A tryptophan in a helix, with two phenylalanines and a leucine nearby in the sequence, gave this site an oily core among charged residues. The target was a NIPSNAP domain-containing protein from a Gammaproteobacteria bacterium, and the binder was an 84-residue helical minibinder. All structures and outcomes described here were computed, and none was measured.

Target sequence: MLYEIRNYHFNPELFEDYKTWARNEAGPYLRDNLDIVGFWVDSGIPAEINGEPMDALGSANITWIIRWEDMAQRESQFEATLTSPEWTDIFSRVPGGIDSYRRREAKFFEEL

Starting binder: MERRPGETFSEYFRRVAAPYLEELREDEGFSDEEIEFLKAGVATAAFFLEGRKRKRDSERLARMFEFIRVLAEELKARRDAARQ

Backbone model:
Amino acid sequence: MLYEIRNYHFNPELFEDYKTWARNEAGPYLRDNLDIVGFWVDSGIPAEINGEPMDALGSANITWIIRWEDMAQRESQFEATLTSPEWTDIFSRVPGGIDSYRRREAKFFEEL
Amino acid sequence: MERRPGETFSEYFRRVAAPYLEELREDEGFSDEEIEFLKAGVATAAFFLEGRKRKRDSERLARMFEFIRVLAEELKARRDAARQ
């Protein structure tokens, strides 16, 4: 199994609007089409950091995790799900557009 | 049109797609709203298709432009449905 961890630094000024959009539009679509382990937003509780932050922007305020059988499944199903007319409609309404994402990271993890 | 030094592939794709979207507007008579949808498709492709750094720029561009053509056909289908 392969786990894709996606961490975003979304514009804090639009974050409440993001949560509404994600809850009502993106989340349902993604859960219906992908094996979503979780899709979370920052609770507002201060992070407990022991050491240097890994990112100049601080901690990501959005995290979601997708489970894949392997990279081949990811290459076909991620693309098919996120390059469709339906997703384009949904993503066209992300608050502030793509420029609201200050930093985006996708990491690929294996289960121990 | 070549990728500039320091330009990310996302920035590059958006820059090369812009004149293509203008051609579509003129050729197909797409409204401003329809062009904004195609711009959303450009952003979607840039956001979600960029991750394969090992592929050539030309292959990535071809894939992304294929997607934009699919969206243009979707807009024409919506136009036809709205006339029904």

At the start, the binder's second helix laid Phe47 and Phe48 against the target's nonpolar patch, which included Phe78, Leu82, Trp87, Phe91 and Ile98, while its Phe37 rested on the target's Thr88 and Asp89. The third helix covered the target's Thr83 to Pro85, and several binder arginines formed salt bridges. Each round was compared with the reference, the best design up to that point. Substitutions always refer to the binder.

In the first round, F37H sharply decreased predicted affinity. Histidine kept the contacts with the target's Thr88 and Asp89 and added a hydrogen bond to Asp89, while the binder's Leu49 lost touch with the target's Thr83. A hydrogen bond near solvent must compete with water, and this one probably could not repay the loss of a larger, nonpolar ring.

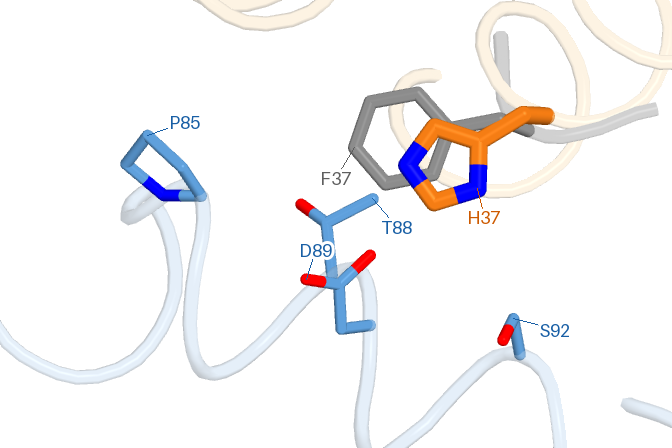
F37H near the target's Thr88 and Asp89, with the old side chain in gray, the new one in orange and target residues in blue. Here and below, any dashes link polar atoms that lie close in one sampled model; only those that persist from model to model count as bonds in the text.

F37K/R78I came next and was expected to hurt badly. No reliable binding arrangement emerged. The pair removed both the ring on the target's Thr88 and Asp89 and the binder's Arg78 salt bridge to Asp89, so neither substitution could be blamed alone.

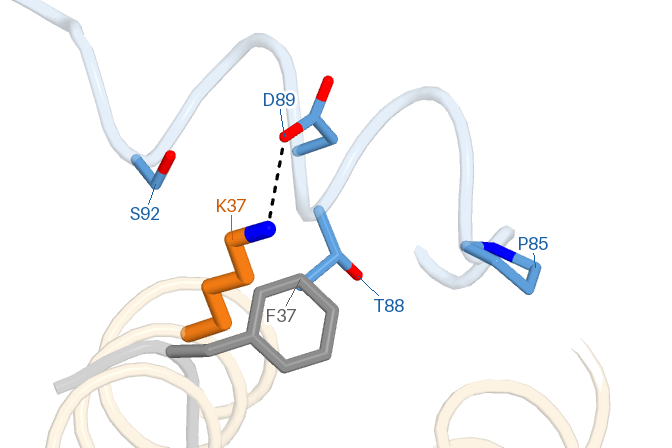
F37K with the target's Pro85, Thr88, Asp89 and Ser92.

F47E was predicted to impair binding. The phenylalanine had touched the target's Phe91, Ile98, Tyr101 and Arg104, whereas glutamate kept only Arg104, forming a salt bridge with it. The neighboring binder residue, Phe48, also lost most of its nonpolar partners. The new charge pair apparently did not make up for the uncovered hydrophobic surface.

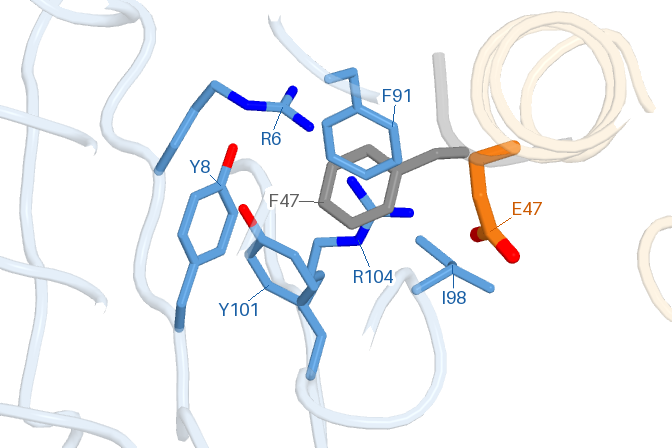
F47E among the target's Phe91, Ile98, Tyr101 and Arg104.

With F37P, predicted affinity fell steeply, and the binder could not be placed with confidence. Proline lacks the backbone hydrogen that a helix normally uses, so it may have disturbed the second helix as well as removing the ring from the target's Thr88 and Asp89.

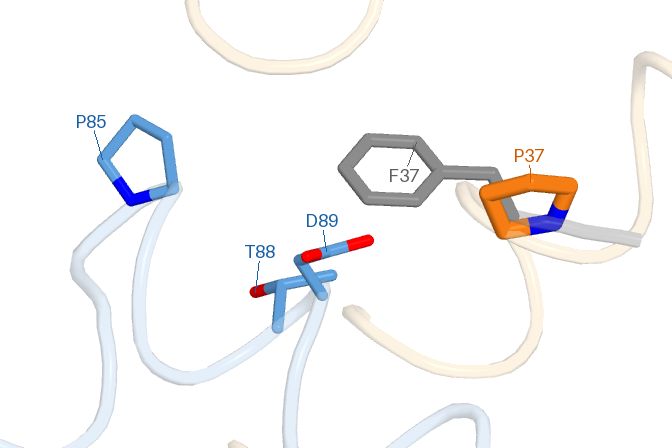
F37P beside the target's Pro85, Thr88 and Asp89.

R52P was predicted to improve binding and became the reference. Arginine, in a binder loop, had formed a salt bridge with the target's Glu75, while proline made no lasting contact. The contacts did not explain the gain, though proline may have stiffened the loop in a useful shape.

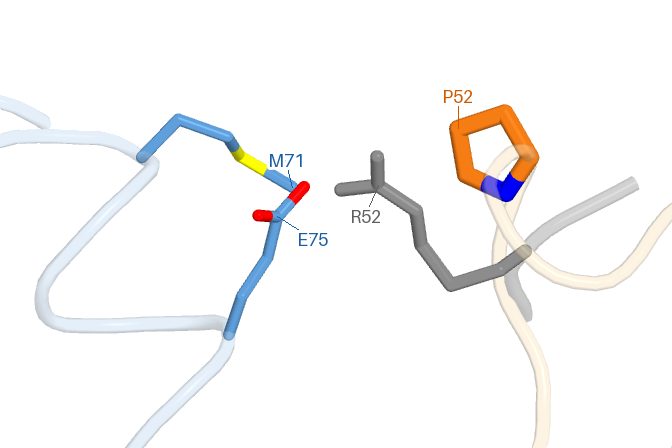
R52P near the target's Met71 and Glu75.

The next round, R14V/F37Y, decreased predicted affinity. Valine gave up the salt bridge to the target's Asp99. Tyrosine stayed against Thr88 but met Asp89 through a hydrogen bond in place of the earlier packing. The binder shifted, and its Ala40 and Ala43 left the target's Ser92 and Ile98. Either substitution could have been responsible.

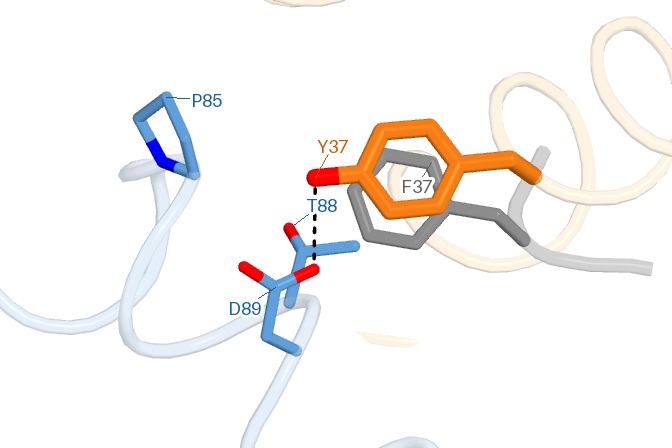
F37Y with the target's Pro85, Thr88 and Asp89.

A40R was expected to hurt considerably. Arginine touched the target's Ser92, as alanine had, but the binder's Arg14, Ala43 and Phe47 lost contacts with Asp99, Ile98 and Tyr8, respectively. A long side chain at this close approach probably pushed part of the binder away.

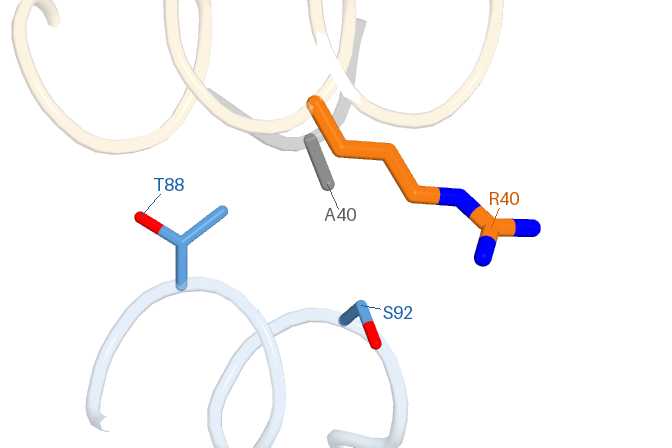
A40R facing the target's Thr88 and Ser92.

For F48L/R63K, predicted affinity increased, and both substitutions joined R52P in the reference. Phenylalanine had reached the target's Phe78, Leu82, Trp87 and Phe91, while leucine lay against Glu79 and Leu82. Lysine preserved the salt bridge to Glu79. The binder's Thr44 now touched Leu82 and hydrogen-bonded to Trp87, and its Phe47 traded Tyr8, Phe91 and Ile98 for Arg6. The smaller leucine may have let the helix settle differently, although the two substitutions were never tested apart.

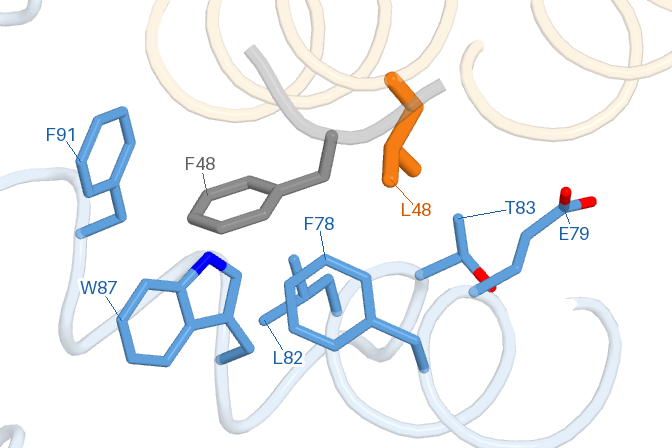
F48L among the target's Phe78, Glu79, Leu82, Trp87 and Phe91.

A40K/R78G was predicted to impair binding severely. Alanine had by now been touching the target's Phe91 and Ser92, and lysine retained only Ser92. Glycine removed the salt bridge to Asp89, and the binder's Thr44 lost its hydrogen bond to Trp87. Crowding at position 40 was again plausible, but so were the missing charge pair and glycine's tendency to loosen a helix.

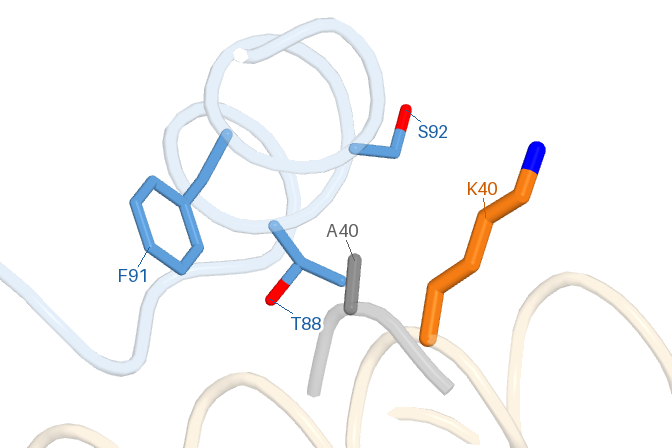
A40K near the target's Thr88, Phe91 and Ser92.

E50R produced a large decrease in predicted affinity. The glutamate, in a binder loop, had formed a salt bridge with the target's Arg104, and the substitution put two positive charges close together. Repulsion was the likely cause, and the binder's Thr44 also lost its hold on Leu82 and Trp87.

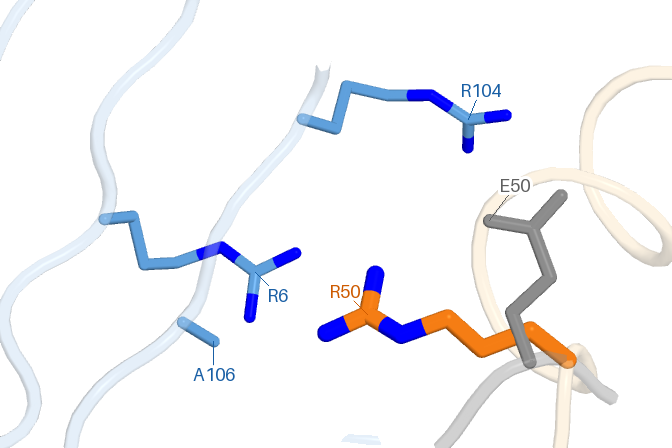
E50R alongside the target's Arg6, Arg104 and Ala106.

F37L was expected to hurt greatly, and it left the binder without a dependable placement. Leucine is nonpolar and suits helices, so hydrophobicity alone seemed insufficient here. The target's Thr88 and Asp89 may have been better covered by the broad, flat face of phenylalanine.

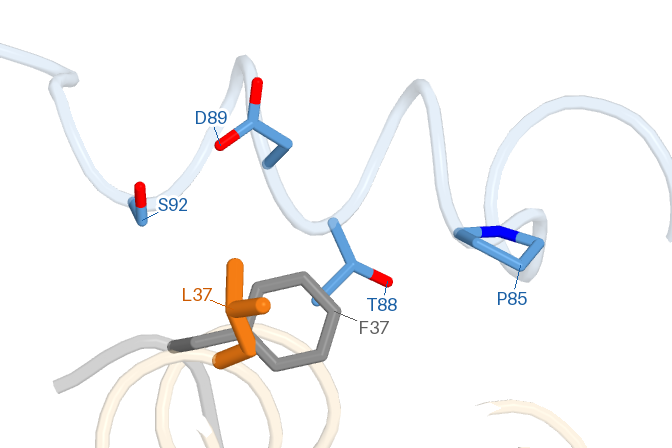
F37L with the target's Pro85, Thr88, Asp89 and Ser92.

After F37R, predicted affinity dropped far below that of the reference. Arginine formed a salt bridge with the target's Asp89 but no longer covered Thr88. The binder's Arg78 lost its own bridge to Asp89, and its Leu71 came away from Pro85. In effect, one charge pair seemed to replace another at the cost of nonpolar contact.

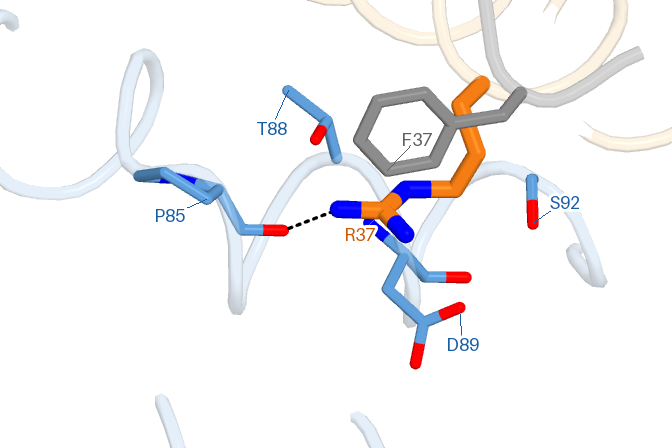
F37R beside the target's Thr88, Asp89 and Ser92.

A40R/E50P was predicted to impair binding heavily. No trustworthy complex was obtained. The pair placed a bulky residue where alanine had met the target's Phe91 and Ser92, and removed the acid that had paired with Arg104. Arginine at position 40 had already fared poorly alone, so the round said little about the proline.

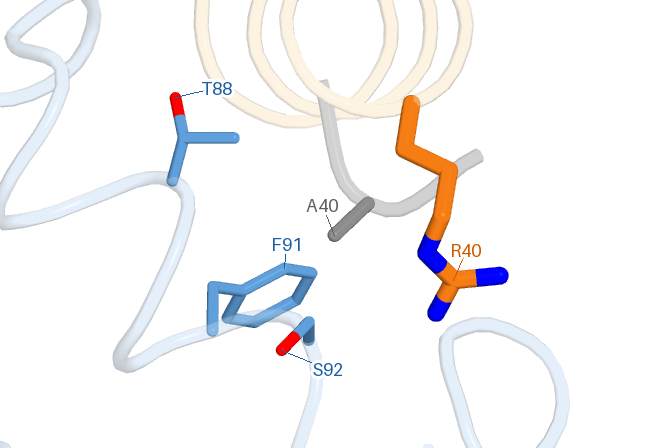
A40R near the target's Thr88, Phe91 and Ser92.

T44Y markedly decreased predicted affinity. Tyrosine kept contact with the target's Leu82 and Trp87 and added Phe91, but threonine's hydrogen bond to Trp87 was gone. The binder's Phe47 also lost Arg6, Phe78 and Leu82. The large ring probably crowded a space that suited a small hydroxyl-bearing side chain.

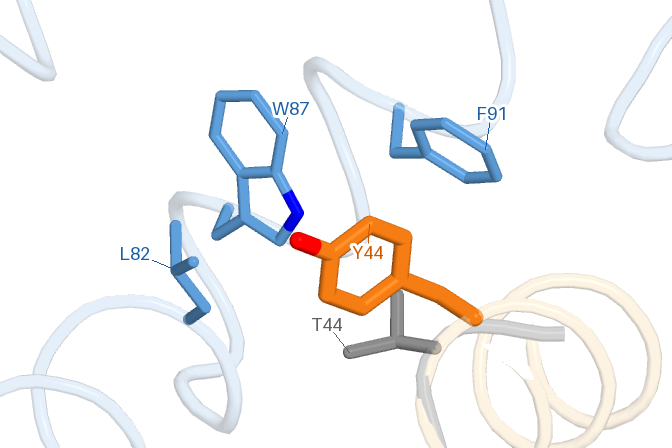
T44Y against the target's Leu82, Trp87 and Phe91.

F47I increased predicted affinity and was carried into the reference. In the preceding reference, phenylalanine had lain against the target's Arg6, Phe78, Leu82 and Arg104. Isoleucine kept Arg104 and exchanged the others for Phe91 and Ile98. Together with the earlier glutamate result, this suggested that the position needed nonpolar character, and that a compact branched side chain fitted better than a ring in this version of the binder.

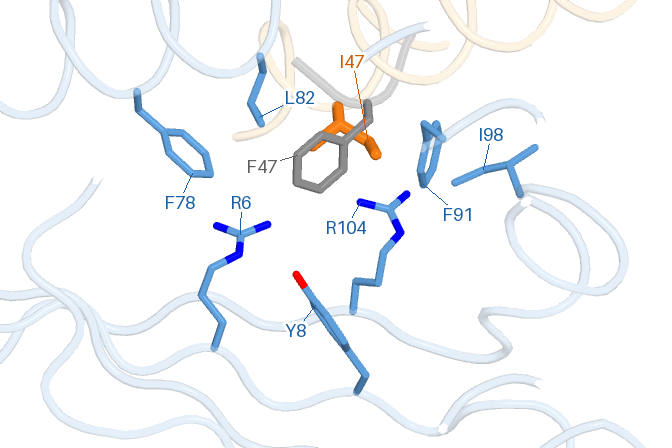
F47I among the target's Phe78, Leu82, Phe91, Ile98 and Arg104.

F67K/I68L was expected to hurt substantially. Lysine kept phenylalanine's contact with the target's Thr83 and added a salt bridge to Glu79, while position 68 had no persistent target contact before or after. The binder shifted, so that its Thr44 lost Leu82 and Trp87 and its Ile47 lost Phe91. Either substitution might have altered how the binder's helices sat together.

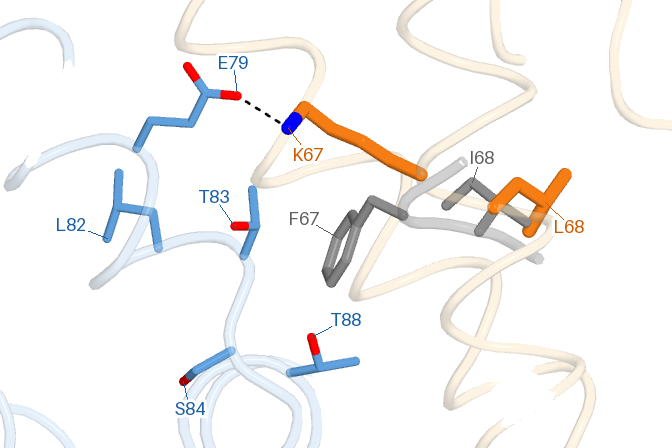
F67K/I68L with the target's Glu79, Leu82, Thr83, Ser84 and Thr88.

The best design overall therefore carried F47I/F48L/R52P/R63K. Its predicted binding was far better than that of the starting design, and its interface was modelled with confidence.

Final binder: MERRPGETFSEYFRRVAAPYLEELREDEGFSDEEIEFLKAGVATAAILLEGPKRKRDSERLAKMFEFIRVLAEELKARRDAARQ

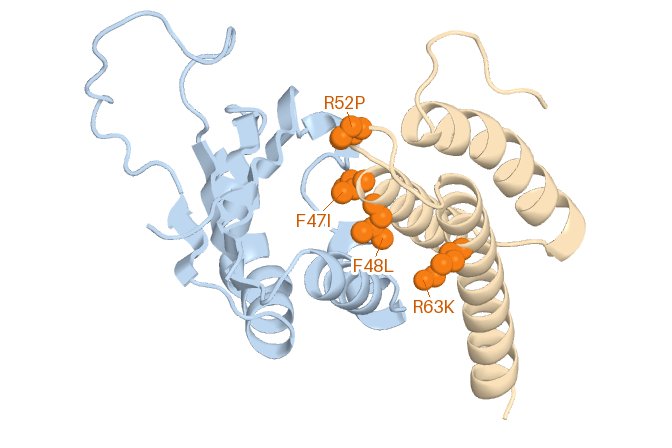
The final complex, with the target in pale blue, the binder in pale orange and the side chains that differ from the start as orange spheres.

For this target, the predictions favored a closely fitted, mostly nonpolar second helix. Phenylalanine at binder position 37, over the target's Thr88 and Asp89, outperformed every variant that replaced it. Position 40 favored a small alanine against Phe91 and Ser92, and position 44 a threonine that could hydrogen-bond to Trp87. Medium-sized aliphatic residues completed the core, with the binder's Ile47 on Phe91 and Ile98 and its Leu48 on Phe78 and Leu82. On the third helix, the favored design kept Phe67 against the target's Thr83 and Leu71 against Pro85 and Thr88.

Around that core, the predictions favored an acid at binder position 50 facing the target's Arg104, and proline in the loop at position 52. The best design also held positive charges at binder positions 63 and 78, opposite the target's Glu79 and Asp89, although neither was tested alone. The changes to avoid were bulk at positions 40 and 44, a positive charge at position 50, and any trade of nonpolar contact at positions 37 or 47 for a new hydrogen bond or salt bridge.